The target is a nuclear transport factor 2 family protein from Alphaproteobacteria; the sequence shown may be only one domain of it. Proteins of this family typically fold into a cone of helices packed against a curved sheet. The binder is a minibinder, a small protein built from helices. Every structure and every outcome described here comes from computation, not from measurement at the bench, so whether any of these designs really binds is unknown.

Target sequence: MTSELQALQARLARLEDQDLIRGLVIRIAAGVDRYDEDALRSAIWPDAVIDMGTAHFGAAFVAALAPPATPSQGRMHLTGNHMIVADGEQAHCESYVISVQEIVAEGGTETRWRAGRYLDRFERRDGRWGLSRRVFVDEWSRLDPVGERPNIGARRGLPAPHDSRYSGS

Starting binder sequence: MSREVERLERLSKKFYRALEEADDDDEDTLKELLKILEEMVDEFERFAENPDNNAETEPVKRRAFEVVAEMMAALEELLEKRDEDR

Folding the sequences together gives this model.
């Protein structure tokens, strides 16, 4: 009875931690897409080490994220295949990521496709999980020259707080 | 989420009804309480397969985890009381 209950308690705790960690990976991706500083600070410890080729502290990574002069430039990160292991106050997640971003260059607008993996570590501090380390592993990338973006009449993605995702709050 | 929440609510009512009727020495009732908790935890694995992270459903999900943890604590307290009396 007692050992069976303890096993259920441990199983529930693992399921909740995995759910919370997956949510953080998704929140970070969305925060990067929308330049949402508050969302990023809620998910990334300031002393985290973020290595996207050159290592930066989490506070510097967030502070350096600035919207371009043309704020409607498309930008999207899609994460999946979240492989999460949580153990006490520490966790790690490997995830796959595909990103698509419009880049304004001398020859016109280009679309940058990037595919890779995030090797993430998380720490729980004072009852809250946050990213403590990220390593990006680059698997594939491509630049496609594109002409002028078609206007299809749909709403455009915008930086926080102007994106439509924030208009009900 | 609505279907999962409704199932968890039914299991919660079943649990507290059984807990209210529990005699500390009734092994069959204690096994029934454990079985209900296991069914609730199984439901959370289905949550993980279909995650929902929007502003309306995230607080409901957090509350659901809390409720099951509270039910586990209630059974744990009953079992500790039983062990002290033996």
């Amino acid at each position: 009875m007692t050992s069976e209950l303890q096993a259920l308690q441990a199983r529930l705790a693992r399921l909740e931690d995995q759910d919370l960690i997956r949510g953080l990976v998704i929140r970070i991706a969305a925060g990067v897409d929308r330049y949402d500083e508050d969302a990023l600070r809620s998910a990334i410890w300031p002393d985290a080490v973020i290595d996207m080729g050159t290592a930066h502290f989490g506070a510097a990574f967030v502070a350096a994220l600035a919207p371009p002069a043309t704020p409607s430039q498309g930008r999207m990160h899609l994460t999946g295949n979240h492989m999460i292991v949580a153990d006490g106050e520490q966790a790690h997640c490997e995830s796959y990521v595909i990103s698509v971003q419009e880049i304004v260059a001398e020859g016109g607008t280009e679309t940058r496709w990037r595919a890779g993996r995030y090797l993430d570590r998380f720490e729980r501090r004072d009852g809250r999980w946050g990213l403590s380390r990220r390593v990006f592993v680059d698997e594939w990338s491509r630049l496609d020259p594109v002409g002028e973006r078609p206007n299809i009449g749909a709403r455009r993605g915008l930086p926080a707080p102007h994106d439509s995702r924030y208009s009900g709050s | 989420m609505s279907r999962e929440v409704e199932r968890l609510e039914r299991l919660s009512k079943k649990f507290y009804r059984a807990l209210e009727e529990a005699d500390d020495d009734d092994e069959d009732t204690l096994k029934e309480l454990l079985k209900i908790l296991e069914e609730m935890v199984d439901e959370f694995e289905r949550f993980a397969e279909n995650p929902d992270n929007n502003a309306e459903t995230e607080p409901v999900k957090r509350r659901a985890f809390e409720v099951v943890a509270e039910m586990m604590a209630a059974l744990e307290e009953l079992l500790e009381k039983r062990d002290e009396d033996r």

The site is the target's N-terminal helix, from T2 to L20, with M1 in the loop just before it. Its greasy residues are L5, L8, L12 and L15, with L20 at the far end. Around them lie charged and polar groups: E4, Q9, R11, E16 and D19.

The binder lays two helices against this site. From helix 2, L30, K31 and L34 cover the M1 end, E38 lies against L8, V41 and F44 reach L12, and D42 and E45 form salt bridges with R11. From helix 3, L79, L75 and M72 cover the stretch from M1 to L12, V68 and F65 continue along it, and K61 and R62 pair with the acids E16 and D19. The binder's own E58 sits near D19, like charge facing like. This starting design is the first running best, and each step below changes the running best of that moment.

What happens to affinity for the target when E27R is introduced into the binder? E27 is on helix 2, at the M1 end, where it makes only slight contact with the target's M1.

Prediction: affinity falls, by a large margin, and the starting design remains the running best. The model finds no placement of this variant that it trusts, so R27 has no contacts to interpret. The mutation reverses a charge, which may matter, but the faint touch on M1 does not explain so large a loss.

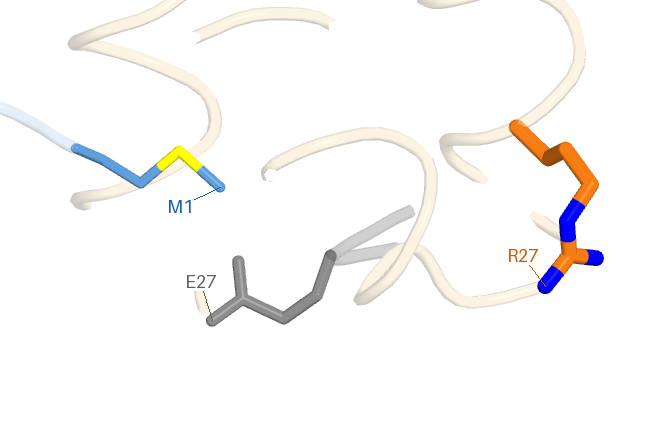
Close-up of E27R, the variant laid onto the earlier design's pose, with the old side chain in gray, the new one in orange and the target's M1 in blue. Only one of the repeated predictions is pictured each time, with dashes for its possible hydrogen bonds; the text follows the consensus of the predictions, so the two can differ.

I'd be much obliged if you could tell me whether R62Y improves the affinity of this binder for the target. R62, on helix 3, forms salt bridges with the target's E16 and D19 and rests against L20.

Prediction: no, affinity drops, and R62 is kept. Y62 holds a hydrogen bond to D19 but loses both salt bridges and the contact with L20. Elsewhere F44 gains L15, while V41 loses L12 and E76 loses its hydrogen bond to Q9. The likely reason is charge: tyrosine is neutral, and this end of the target is acidic.

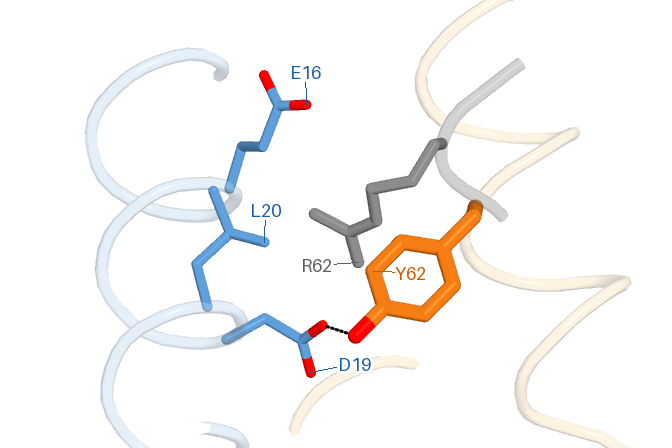
Close-up of R62Y with the target's E16, D19 and L20.

Does E38L give this binder better affinity for the target than the running best has? E38 sits midway along helix 2 and lies against the target's L8.

Prediction: no, much poorer affinity, so E38 stays. The model again reaches no pose it can stand behind, and L38 has no reliable contacts to describe. A leucine might seem a natural partner for L8, so the old contact does not account for the result. The mutation does remove a negative charge, which may be part of the cause.

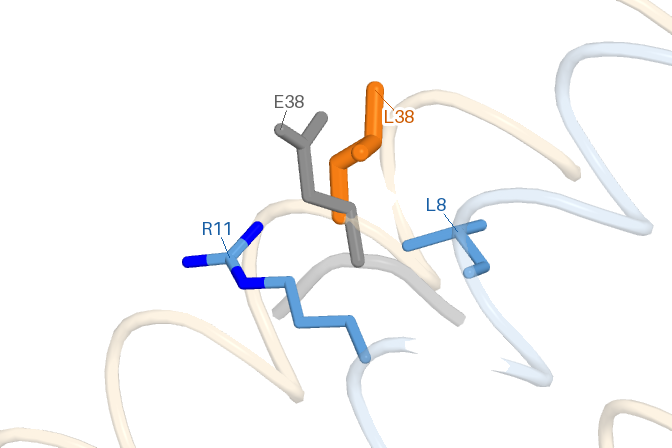
Close-up of E38L with the target's L8 and R11.

What consequence does L79D have for the binding of the binder to the target? L79, on helix 3, covers the target's M1 at the near end of the site.

Prediction: binding becomes much weaker, and L79 is retained. D79 makes a hydrogen bond to T2 but gives up the contact with M1. Farther along, F65 gains D19 and V41 loses L12. The probable reason is that a charged side chain replaces a greasy one beside a greasy methionine, and one new hydrogen bond does not make up for it.

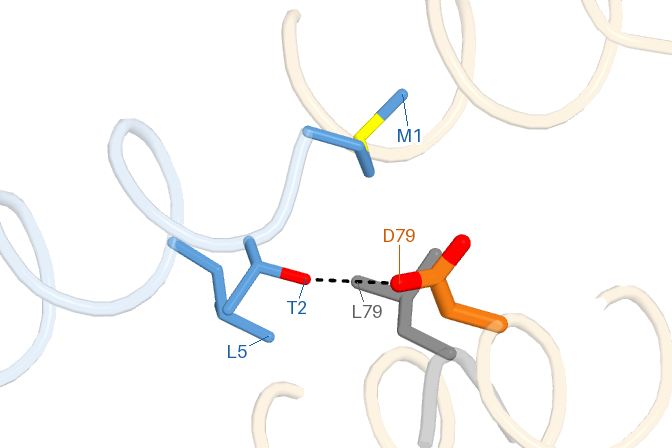
Close-up of L79D with the target's M1, T2 and L5.

What happens to affinity for the target when E76A is introduced into the binder? E76, on helix 3, lies against the target's L5 and makes a hydrogen bond to Q9.

Prediction: affinity holds about steady. With no gain to carry forward, the running best is unchanged and keeps E76. A76 only grazes L5, the bond to Q9 is gone, and R62 loses its salt bridge with E16, though not the one with D19. The inference is that the hydrogen bond to Q9 adds little to the predicted affinity.

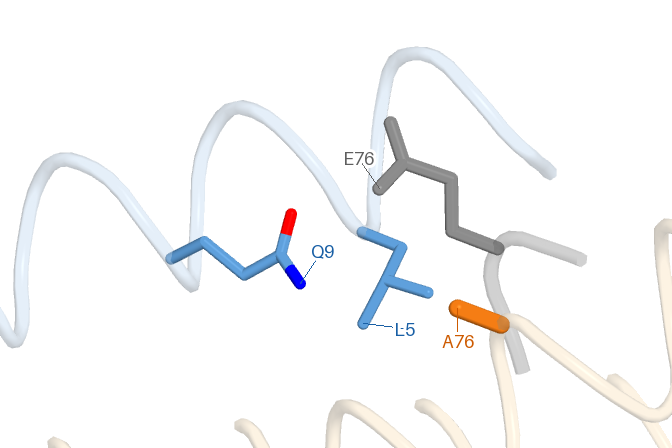
Close-up of E76A with the target's L5 and Q9.

I'd be much obliged if you could tell me whether F65W improves the affinity of this binder for the target. F65, on helix 3, sits against the target's L12, L15 and E16.

Prediction: no, affinity drops, and F65 stays in the running best. W65 touches the same target residues as F65 did. The changes lie around it: F44 gains L15, but V41 loses L12, K61 loses its packing against D19, and R62 loses its salt bridge with E16. Tryptophan is larger than phenylalanine, and its bulk may disturb these neighbors.

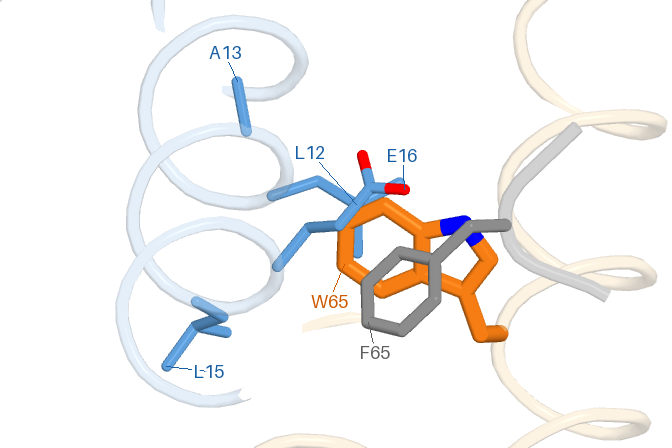
Close-up of F65W with the target's L12, A13, L15 and E16.

Does F65K give this binder better affinity for the target than the running best has? The position is the same, and F65 still lies against the target's L12, L15 and E16.

Prediction: no, far poorer affinity; F65 remains. K65 keeps only E16 and abandons both leucines. R62 loses its salt bridges with E16 and D19, V41 loses L12, and K61 comes close to the target's R22, positive near positive. L37 does gain L8. The likely reason is that lysine, charged and not aromatic, is a poor replacement for a greasy ring over leucines.

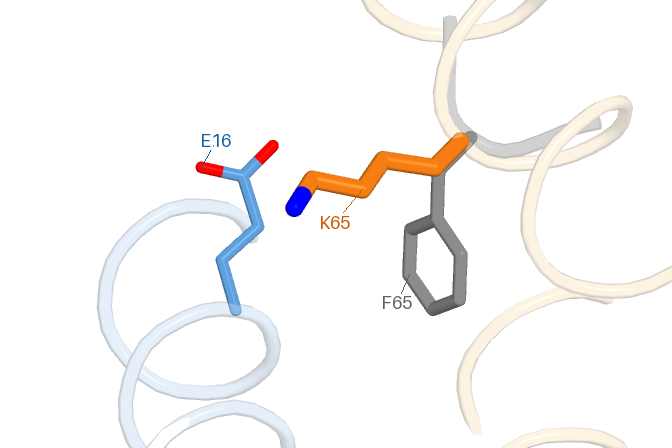
Close-up of F65K, the old binder laid onto the new pose, with the target's E16.

What consequence does F44M have for the binding of the binder to the target? F44, on helix 2, rests against the target's L12.

Prediction: binding becomes weaker, so F44 is kept. M44 makes only marginal contact with L12 and L15. V41 moves from L12 to L8, and K61 loses its packing on D19 and comes near R22, another positive charge. Methionine is greasy too, so the loss may come from giving up the aromatic ring.

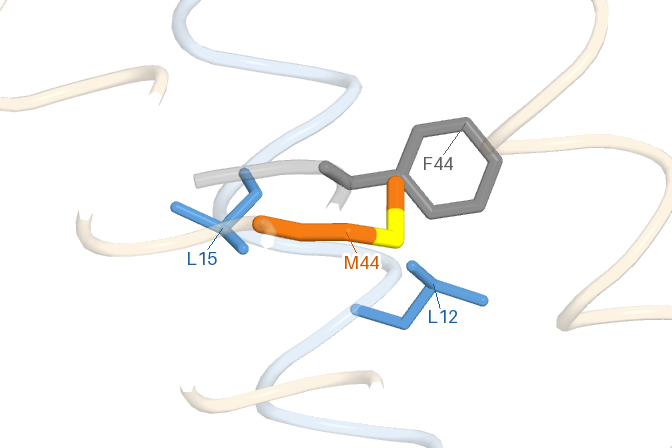
Close-up of F44M with the target's L12 and L15.

What happens to affinity for the target when V41A is introduced into the binder? V41, on helix 2, lies against the target's R11 and L12.

Prediction: affinity falls sharply, and V41 stays. A41 still meets R11 and L12, so its own contacts do not explain the drop. Other residues change more: F65 exchanges L12 for D19, L75 loses L5, R62 loses its salt bridge with E16, and K61 comes near R22, while L37 gains L8. Alanine is smaller than valine, and the lost bulk may let the helices settle differently.

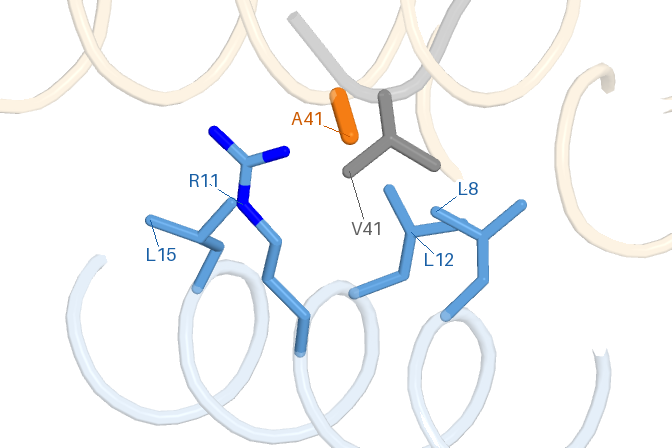
Close-up of V41A with the target's L8, R11, L12 and L15.

I'd be much obliged if you could tell me whether K61R improves the affinity of this binder for the target. K61, on helix 3, packs against the target's D19 and forms a salt bridge with it.

Prediction: yes, affinity improves, and R61 is carried forward in a new running best. R61 keeps both the packing and the salt bridge with D19. Around it, F44 gains L15 and E16, A48 gains D19, and the binder's E58 is no longer close to D19. In exchange, V41 loses L12 and F65 loses L15. Arginine keeps the positive charge on a larger side chain, which may suit this acidic end, though its own contacts look much the same as lysine's.

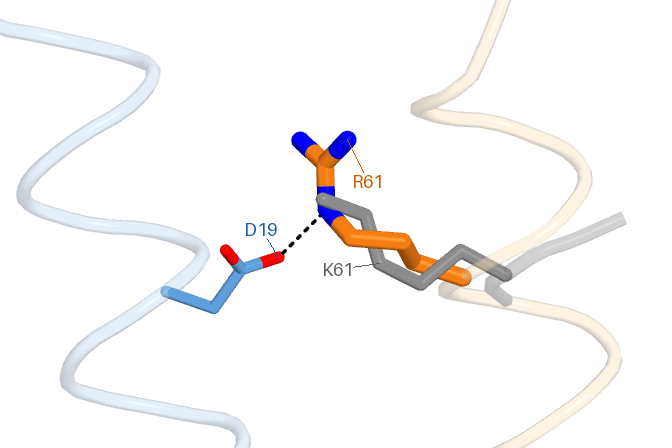
Close-up of K61R with the target's D19.

Does L79I give this binder better affinity for the target than the running best has? L79 covers the target's M1, now in the design that carries R61.

Prediction: no, about equal affinity, and L79 is left in place. I79 has only light contact with M1, T2 and L5. Isoleucine is as greasy as leucine and close to it in size, which probably explains why so little changes, whereas a charged aspartate at this position was costly.

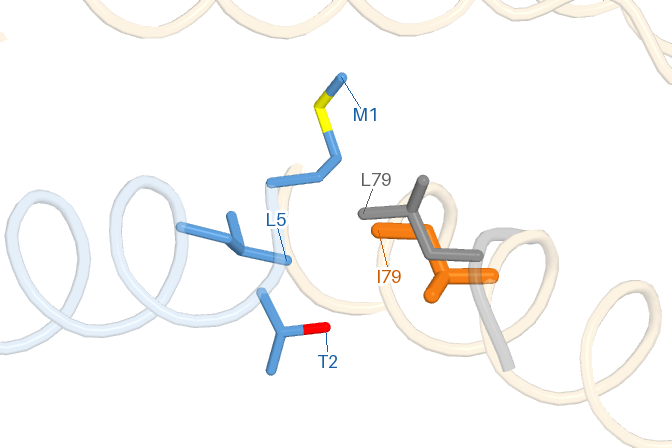
Close-up of L79I with the target's M1, T2 and L5.

What consequence does M72Q have for the binding of the binder to the target? M72, near the middle of helix 3, lies over the target's L5, L8, Q9 and L12.

Prediction: binding becomes far weaker, and M72 remains. The model offers no placement for this variant that deserves trust, so Q72 cannot be assigned contacts. Glutamine is similar to methionine in length but polar, and a polar group among leucines is the likely problem.

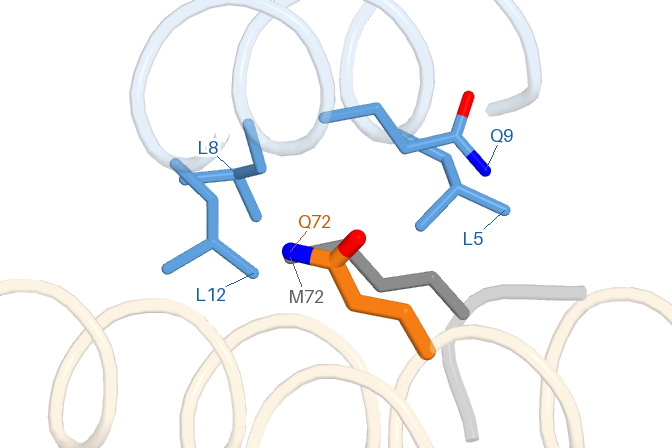
Close-up of M72Q with the target's L5, L8, Q9 and L12.

What happens to affinity for the target when L34D is introduced into the binder? L34, on helix 2, sits against the target's M1, E4 and L5.

Prediction: affinity falls heavily; L34 is kept. D34 still touches M1, but it loses L5 and now sits near E4, negative beside negative. L30 loses M1 and F44 loses L15 and E16, while F65 gains L15. Both the lost greasy contact and the repulsion from E4 could contribute.

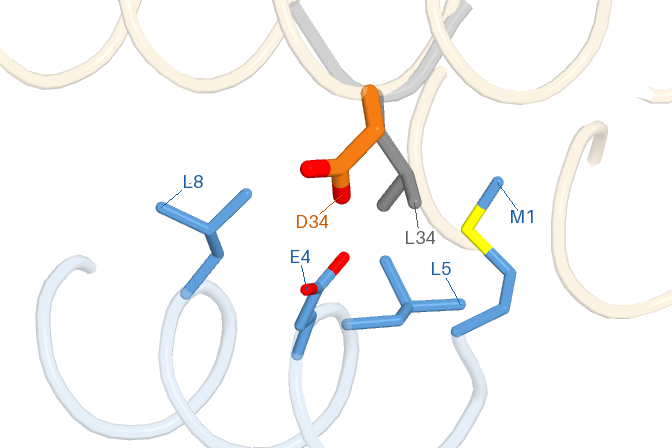
Close-up of L34D with the target's M1, E4, L5 and L8.

I'd be much obliged if you could tell me whether F65V improves the affinity of this binder for the target. In the running best, F65 lies against the target's L12 and E16.

Prediction: no, affinity drops a long way, and F65 stays once more. V65 still reaches L12 and E16. Nearby, F44 loses E16, A48 loses D19 along with its backbone hydrogen bond to R22, and R61 comes close to R22, like charge to like. Valine is greasy but smaller and has no ring, so it probably fills this place less well.

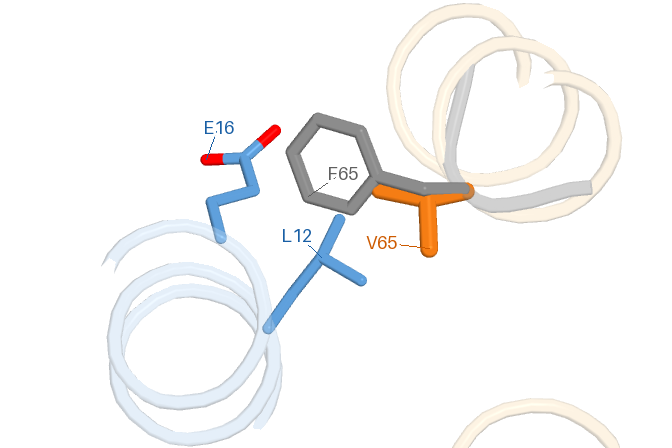
Close-up of F65V, the old binder laid onto the new pose, with the target's L12 and E16.

Does E27Y give this binder better affinity for the target than the running best has? In the running best, E27 packs against the target's M1.

Prediction: no, poorer affinity, so E27 is retained. Y27 packs against M1 as well, so the local contact does not explain the loss. At the other end of the site, F44 loses E16 and A48 loses D19. Like arginine at this position, tyrosine removes the negative charge, which may matter, but the contacts do not show how.

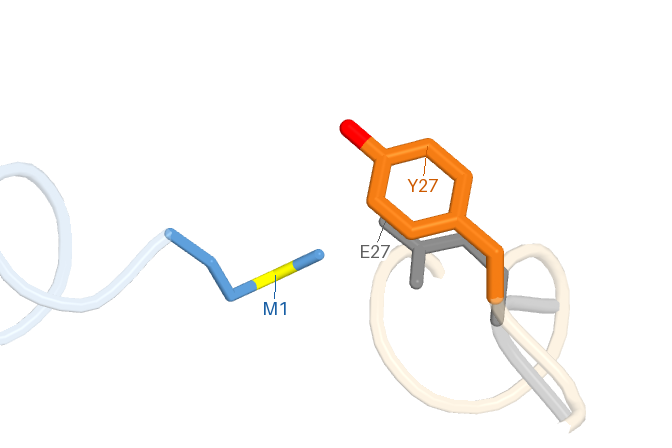
Close-up of E27Y with the target's M1.

What consequence does M72F have for the binding of the binder to the target? M72 still covers the target's L5, L8, Q9 and L12.

Prediction: binding becomes far weaker, and M72 is kept. F72 touches the same residues, so its own contacts give no reason. F65 gains L15 and D19, but F44 loses E16, A48 loses D19, and R62 loses its packing against E16. A rigid ring in place of a flexible chain may fit poorly here.

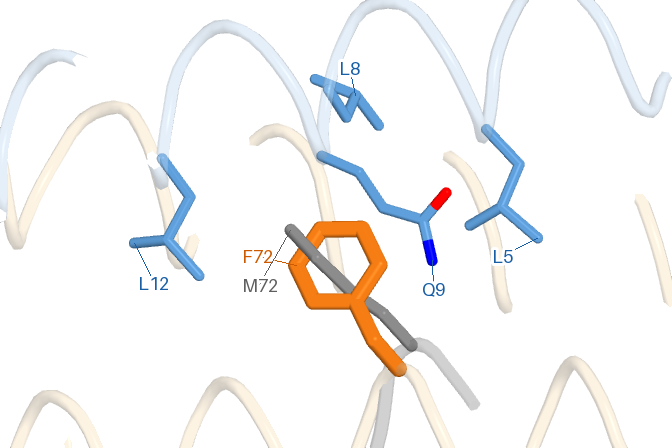
Close-up of M72F with the target's L5, L8, Q9 and L12.

What happens to affinity for the target when A48L is introduced into the binder? A48, on helix 2, packs against the target's D19, and its backbone makes a hydrogen bond to R22.

Prediction: affinity rises, and L48 joins R61 in the new running best. L48 packs against L15 as well as D19. The backbone bond to R22 is lost, and F44 loses E16. The likely gain is greasy surface: leucine is larger than alanine and reaches a target leucine that alanine did not.

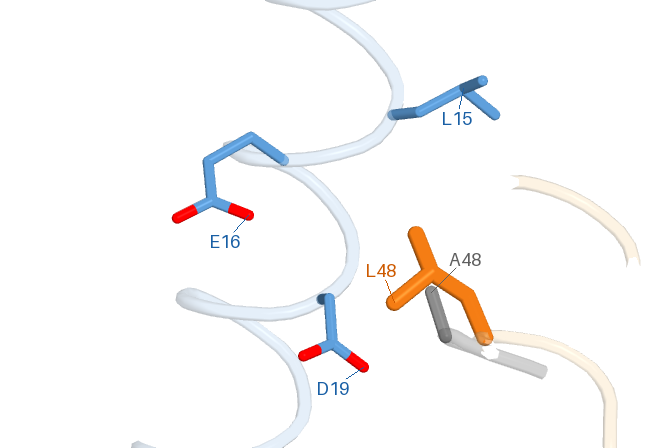
Close-up of A48L with the target's L15, E16 and D19.

The best design overall is therefore the starting binder with K61R and A48L. It is predicted to bind far better than the start, and its modelled interface is a confident one.

Final binder sequence: MSREVERLERLSKKFYRALEEADDDDEDTLKELLKILEEMVDEFERFLENPDNNAETEPVRRRAFEVVAEMMAALEELLEKRDEDR

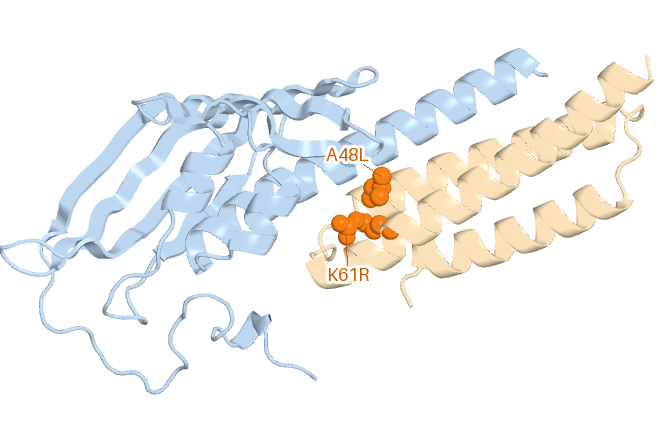
The whole final complex, with the target in pale blue, the binder in pale orange and the side chains that differ from the start as orange spheres.

What does this target want from a binder? The predictions favor a greasy strip along the N-terminal helix, flanked by charges that match the target's own. At the M1 end, positions 34 and 79 call for greasy side chains: aspartate is costly at both, while isoleucine does about as well as leucine at 79. In the middle, position 72 favors methionine over both polar glutamine and bulkier phenylalanine, and position 41 favors valine over alanine. Positions 44 and 65 favor phenylalanine; at 65, tryptophan, valine and lysine all do worse, so neither greasiness nor an aromatic ring is enough by itself. Position 48 gains from leucine, which reaches L15.

At the acidic end, near E16 and D19, positive charge is favored: arginine over lysine at 61, and arginine over tyrosine at 62. Positions 27 and 38 favor glutamate over the replacements tried, for reasons the contacts leave open. The hydrogen bond from E76 to Q9 appears dispensable. What to avoid is a charged or polar group over the leucines, a negative charge beside E4, and the assumption that keeping the same contacts keeps the affinity: V41A, F65W and M72F all suggest otherwise.